# Editing an antibody Fv against acyl carrier protein

The target is acyl carrier protein from Syntrophus aciditrophicus: MTLEEKIIEIIVDQLEVTAEECVPEASFINDLGADSLDLAELLLEMEDTFDVEISTEDLKKIRKIQDVIDYLKVRNVTWD

The starting Fv, numbered sequentially along each chain: VH: QVQLQESGPGLVKPSQTLSLTCSFSGFSLSTLHAILGWIRQPSGKGLEWLAYIFFVENTYYNPSLKSRLTISKDTSKNQVSLKITSVTAADTAVYFCARIASKSFAYWGQGTLVTVSS VL: DIQMTQSTSSLSASVGDRVTITCRASQRIGRSLAWYQQKPGKAVKLLIYYASRLQSGVPSRFSGSGSGTDYTLTISSLQQEDFATYFCQQRNGEQFTFGQGTKLEIK

Modelled complex:
């Protein structure tokens, strides 16, 4: 499974949304219905799964699915 | 081993501020990233969530108590604190701290009894 | 503001029995339902999260089920150490809400 597919898998599980809703432009809050705890737990799951540490400053820049993809790719995270 | 331990004053007089501290250890995540909260239980009664904190600035409170609550985290000491202002006998309870995971309180402290009495 | 109701406040059973404890939400909730065990003098213990997932270190005789408004905790073969009070808990929006508890007494 690709990095993008793994990211979507995590979001689907954490936010109880469908993979079809997880388009790159989808906003976590506005489009996927995330609240404050959802975002906090999503952050923690991403850090654990991909072995990264996401700063408070970087978290503020993560608003939509493409932002997560871009964040991980800049850090050369791979999957599979 | 995840461990949480509450510390509190035991006895507080009405109208004063109740201050609680939770010390924790054994987390695989940094203290900064841990999601930590407070729950209380009056004698013979149910559980009431009070507050939780993520990072240092992301604080969330039970709306019915929000005006009297302050939660804070000291990552250098591995501690989370809760203050409750203007206490009354209704604030007499066992107070628990807990770590939140999967929208649940995954690990709990033993609790500390606080009695509000003259 | 979702209310969680555990209609049975106390129930008695014998070692070896299958025990079911129920919890009802005042409206439909998602999967964010948990079950806890509380014993006197012990820390509260998470048993089940996300309605049906078993927490690490919890014996497999515990299971959770349900959806919508009706949820159950099942102990498939009651042990002497299962004497405790059991609480359900949900989260919707920014609030956590607990059921009133069901005290399980072993005959």

All structures and outcomes here are computed rather than measured, with each effect drawn from a comparison of predicted interfaces.

## Round 1

Heavy-chain A101R + K103H scores far above the starting design and becomes the running best. In CDR-H3, Ala101 only grazes target Glu41, whereas Arg101 lies against target Leu44 and forms salt bridges with Glu45 and Asp48. Arginine suits this helix, offering an aliphatic stem to the leucine and a positive tip to the carboxylates.

His103 trades the lysine's salt bridge with target Asp38 for a hydrogen bond, touches Leu37 and keeps the backbone hydrogen bond to Glu41. The arginine's contacts offer a plausible explanation, but the gain belongs to the pair.

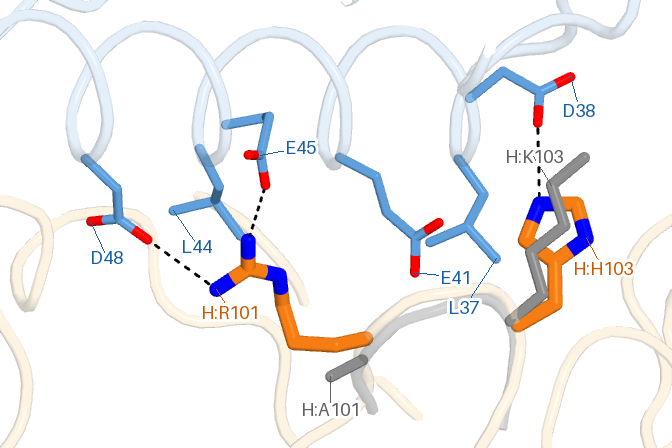
Heavy-chain A101R + K103H with target Leu37, Asp38, Glu41, Leu44, Glu45 and Asp48, showing old side chains in gray, new ones in orange and target residues in blue. Here and below, any dashes link polar atoms that lie close in one sampled model; the text goes by what most predictions agree on, which may be fewer bonds.

## Round 2

Heavy-chain L29R is predicted to boost binding and is carried forward. Leu29, in CDR-H1, rests against target Asp51 with nothing to offer its charge. Arginine keeps that contact and adds a salt bridge, which probably accounts for the gain.

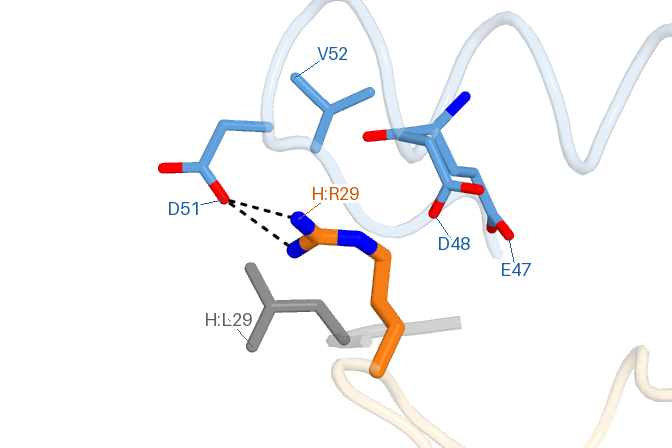
Heavy-chain L29R with target Glu47, Asp48, Asp51 and Val52.

## Round 3

Heavy-chain F55N + R101E scores below the running best and is dropped. Phe55, in CDR-H2, covers target Leu43 and Leu59, while the smaller, polar asparagine only brushes Thr56 and Leu59. Glu101 gives up the arginine's contacts with target Leu44, Glu45 and Asp48 and brings negative charge to an acidic helix. Either edit could be responsible.

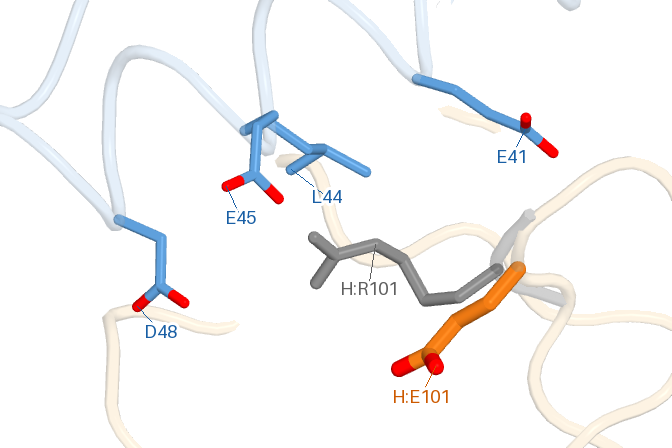
Heavy-chain R101E with target Glu41, Leu44, Glu45 and Asp48.

## Round 4

Heavy-chain R29V + light-chain R53Y is predicted to diminish binding sharply, so both arginines stay. Heavy-chain Arg29 pairs with target Asp51, and light-chain Arg53, in CDR-L2, with target Asp13. Neither replacement holds a steady contact. Losing these charge pairs probably outweighs a new salt bridge between heavy-chain Glu57 and target Lys60, though the cost cannot be divided between the edits.

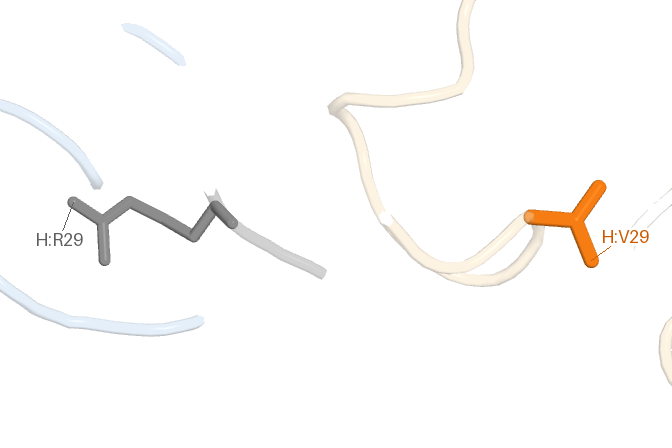
Heavy-chain R29V, with the old binder laid onto the new pose and no target residue near enough to draw.

## Round 5

Light-chain R53K is expected to hurt and is not kept. Lysine forms a salt bridge with target Asp13 just as arginine does, and heavy-chain His33 even gains contact with target Leu44 and Glu47. The contacts do not explain the result.

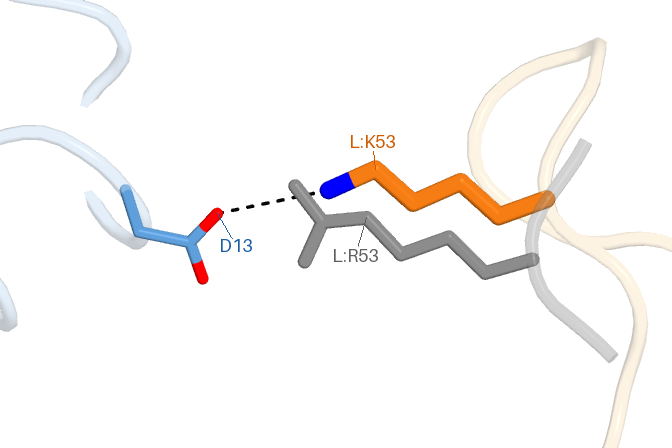
Light-chain R53K with target Asp13.

## Round 6

Heavy-chain I100W is predicted to be deleterious, and the running best stands. Ile100, in CDR-H3, scarcely reaches target Glu41, whereas tryptophan hydrogen-bonds to it and leans on Leu37. The surroundings shift, however. Alongside some gains, heavy-chain His103 loses target Leu37, and heavy-chain His33 and Phe55 lose target Leu43. The bulky indole may win its contacts at its neighbours' expense.

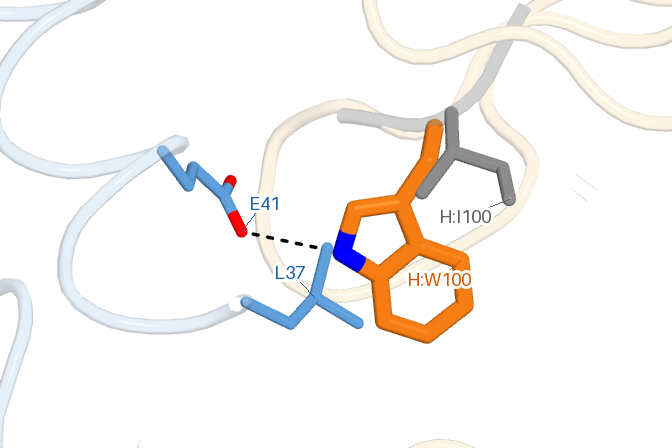
Heavy-chain I100W with target Leu37 and Glu41.

## Round 7

Light-chain R31L scores far below the running best and is discarded. From CDR-L1, Arg31 hydrogen-bonds to the backbone of target Asp13 and Gln14 and forms a salt bridge with Glu16. Leucine still touches Glu16 but can make none of these polar interactions, which suggests that filling the space is not enough here.

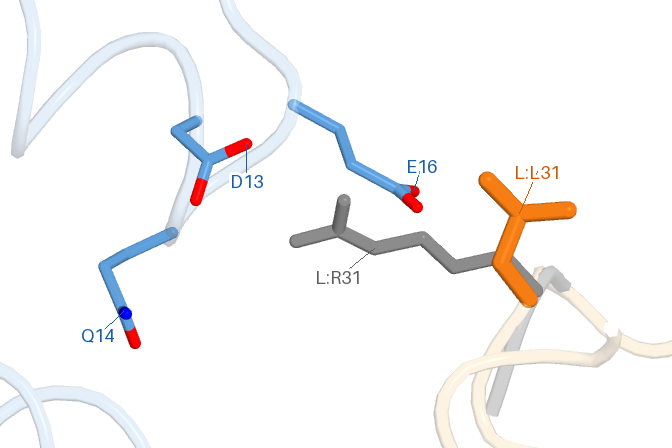
Light-chain R31L with target Asp13, Gln14 and Glu16.

## Round 8

Heavy-chain F54I + S102N is predicted to be beneficial, and both edits join the running best. In CDR-H2, isoleucine meets target Ser36, Leu37 and Ala40, as phenylalanine does. In CDR-H3, Asn102 keeps the serine's backbone hydrogen bond to target Glu41. Elsewhere, heavy-chain Ile35 and Tyr52 lose touch with target Glu41 and Leu37, respectively. Nothing in these contacts accounts for the gain, and neither edit can be credited alone.

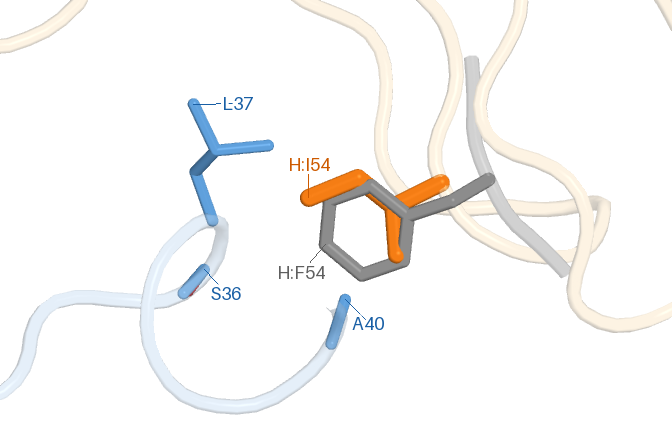
Heavy-chain F54I with target Ser36, Leu37 and Ala40.

## Round 9

Heavy-chain L32I is predicted to be neutral, so leucine stays. Leu32, in CDR-H1, only skims target Thr56, and isoleucine makes no lasting contact. There seems to be little at stake in this exchange.

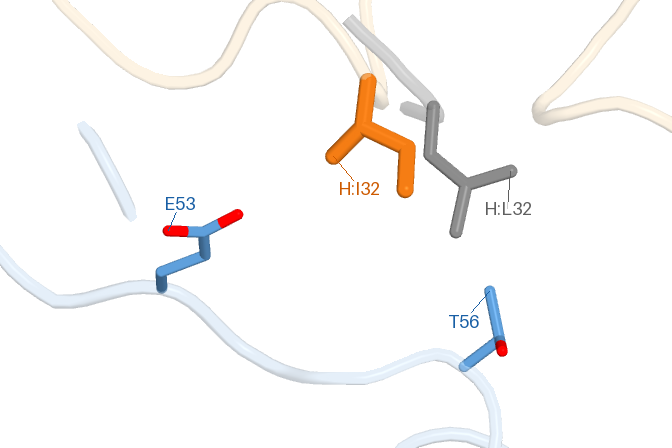
Heavy-chain L32I with target Glu53 and Thr56.

## Round 10

Heavy-chain R101A + H103K, which reverses round 1, is expected to hurt badly and is not adopted. Lys103 recovers its salt bridge with target Asp38, but Ala101 cannot reach target Leu44, Glu45 or Asp48. Heavy-chain His33 and Phe55 also let go of target Leu43, picking up Leu44 and Ala40, respectively. The Arg101 and His103 pair thus still matters in this later background, although the two again change together.

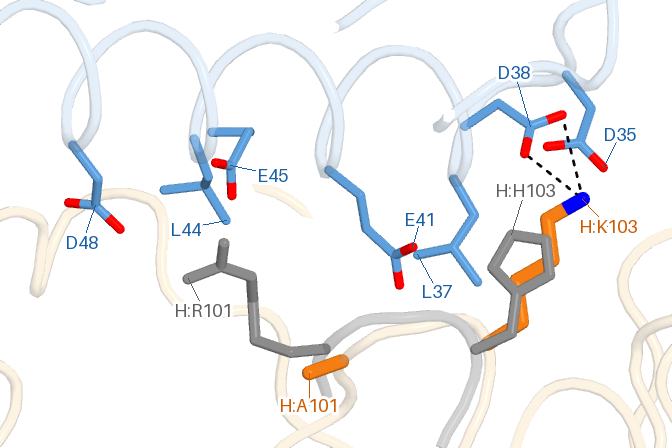
Heavy-chain R101A + H103K with target Asp35, Leu37, Asp38, Glu41, Leu44, Glu45 and Asp48.

## Round 11

With light-chain R31H, the design scores far below the running best, which keeps its arginine. Arg31 now forms salt bridges with both target Asp13 and Glu16, as well as bonding to the backbone of Asp13 and Gln14. Histidine touches and hydrogen-bonds to Glu16 but loses the rest. Shorter and mostly uncharged, it apparently cannot serve the carboxylates and the backbone together, and new contacts elsewhere do not make up the difference.

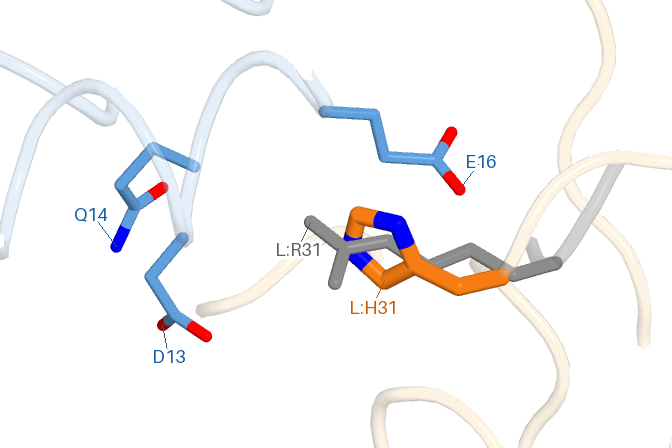
Light-chain R31H with target Asp13, Gln14 and Glu16.

## Round 12

Heavy-chain R29K scores about level with the running best and is not taken up. Lysine loses the arginine's close fit against target Glu47 and Asp51 but preserves the salt bridge with Asp51. Taken with round 2, this points to positive charge as the useful feature at this position.

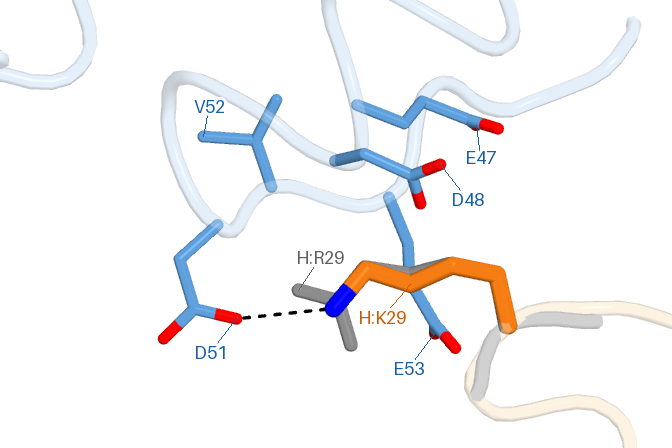
Heavy-chain R29K with target Glu47, Asp48, Asp51, Val52 and Glu53.

## Round 13

Heavy-chain N102K + light-chain R31Y is predicted to be strongly deleterious and is set aside. Heavy-chain Lys102 keeps the backbone hydrogen bond to target Glu41 and adds a salt bridge with Glu45. Light-chain Tyr31 still touches target Glu16 and bonds to the Gln14 backbone, but it loses the salt bridges and the bond to the Asp13 backbone. Rounds 7 and 11 make the loss of Arg31 the likely cause, though the lysine's own effect remains unknown.

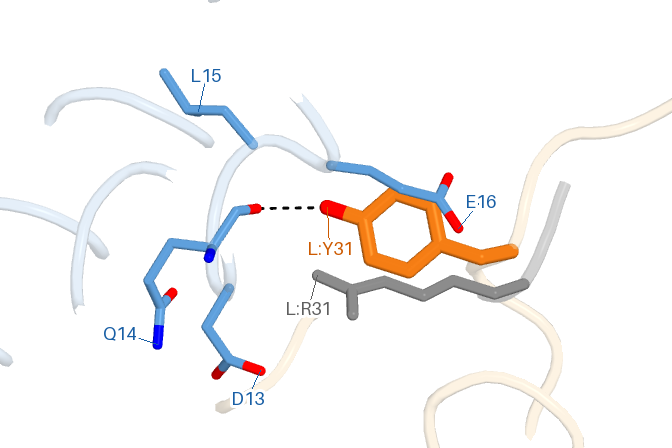
Light-chain R31Y with target Asp13, Gln14, Leu15 and Glu16.

## Round 14

Heavy-chain H33N is expected to make little difference, and histidine is retained. His33, in CDR-H1, nestles against target Leu43, Glu47 and Ile54, hydrogen-bonding to Glu47 and the Ile54 backbone. Asparagine gives up the packing yet reproduces the hydrogen bonds, so these may be the more important part of the job.

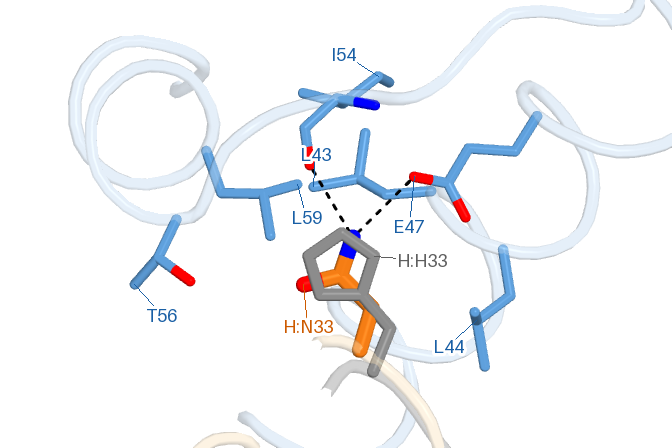
Heavy-chain H33N with target Leu43, Leu44, Glu47, Ile54, Thr56 and Leu59.

## Round 15

For heavy-chain Y60V the prediction is neutral, leaving the running best unchanged. Tyr60, in CDR-H2, hydrogen-bonds to target Ser36, while valine has no stable contact. Heavy-chain Tyr52 meanwhile regains target Leu37. Either the hydrogen bond is worth little or this recovered contact offsets it.

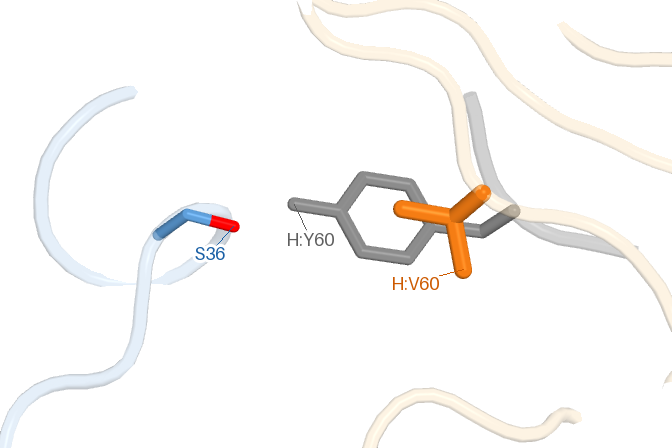
Heavy-chain Y60V with target Ser36.

## Round 16

Heavy-chain R29K + I35V scores about the same as the running best and is not carried forward. Lys29 again pairs with target Asp51, this time also touching Glu47. Ile35, in CDR-H1, spans target Leu37, Ala40 and Leu44, whereas the shorter valine reaches only Leu37. Heavy-chain His33 and Ile100 pick up target Leu44 and Leu37, respectively, which may compensate.

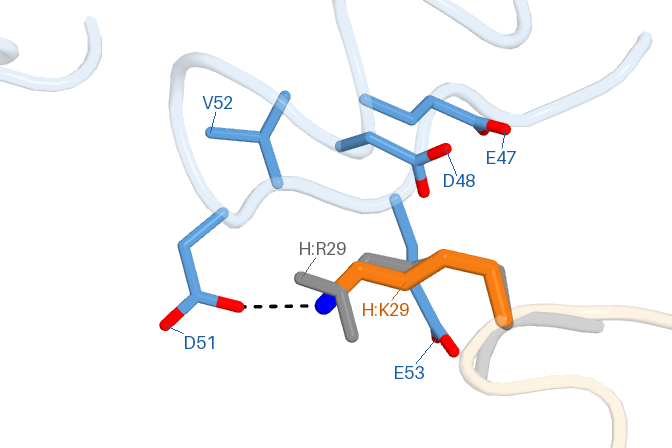
Heavy-chain R29K beside target Glu47, Asp48, Asp51, Val52 and Glu53.

## The final design

The best design overall comes from round 8 and carries heavy-chain L29R + F54I + A101R + S102N + K103H, with the light chain unchanged. It scores far above the start, and its interface is predicted with confidence.

Its sequence is: VH: QVQLQESGPGLVKPSQTLSLTCSFSGFSRSTLHAILGWIRQPSGKGLEWLAYIIFVENTYYNPSLKSRLTISKDTSKNQVSLKITSVTAADTAVYFCARIRNHSFAYWGQGTLVTVSS VL: DIQMTQSTSSLSASVGDRVTITCRASQRIGRSLAWYQQKPGKAVKLLIYYASRLQSGVPSRFSGSGSGTDYTLTISSLQQEDFATYFCQQRNGEQFTFGQGTKLEIK

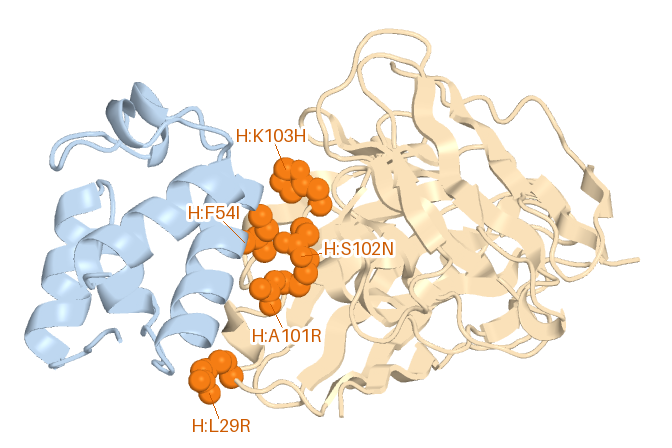
The whole final complex, with the target in pale blue, the binder in pale orange and the side chains that differ from the start as orange spheres.

## What this target wants

The predictions favor positive side chains facing the target's carboxylates, arranged around a hydrophobic centre. The clearest case is light-chain Arg31, which engages target Asp13, Gln14 and Glu16; every design with leucine, histidine or tyrosine there scores far lower. Heavy-chain Arg101 and His103 are strongly favored as a pair along the helix from target Leu37 to Asp48. Opposite target Asp13, light-chain position 53 prefers arginine to lysine, whereas either serves at heavy-chain position 29, opposite target Asp51. Light-chain Arg91 also pairs with target Asp35 in the model, though no edit tests it.

Over target Leu37, Ala40, Leu43, Leu44 and Leu59, the favored design places the hydrophobic heavy-chain Ile35, Ile54 and Phe55. The support for heavy-chain Ile54 is shared with Asn102, whose backbone bonds to target Glu41. The heavy chain has some latitude: position 33 accepts histidine or asparagine as a hydrogen-bonding partner, position 32 tolerates isoleucine, and valine appears acceptable at positions 35 and 60.

The predictions argue against swapping the salt-bridging arginines for neutral or acidic residues, against tryptophan at heavy-chain position 100, and against heavy-chain Asn55 combined with Glu101. An added contact is not enough reason to keep an edit, since predicted binding can still fall as the surrounding contacts rearrange.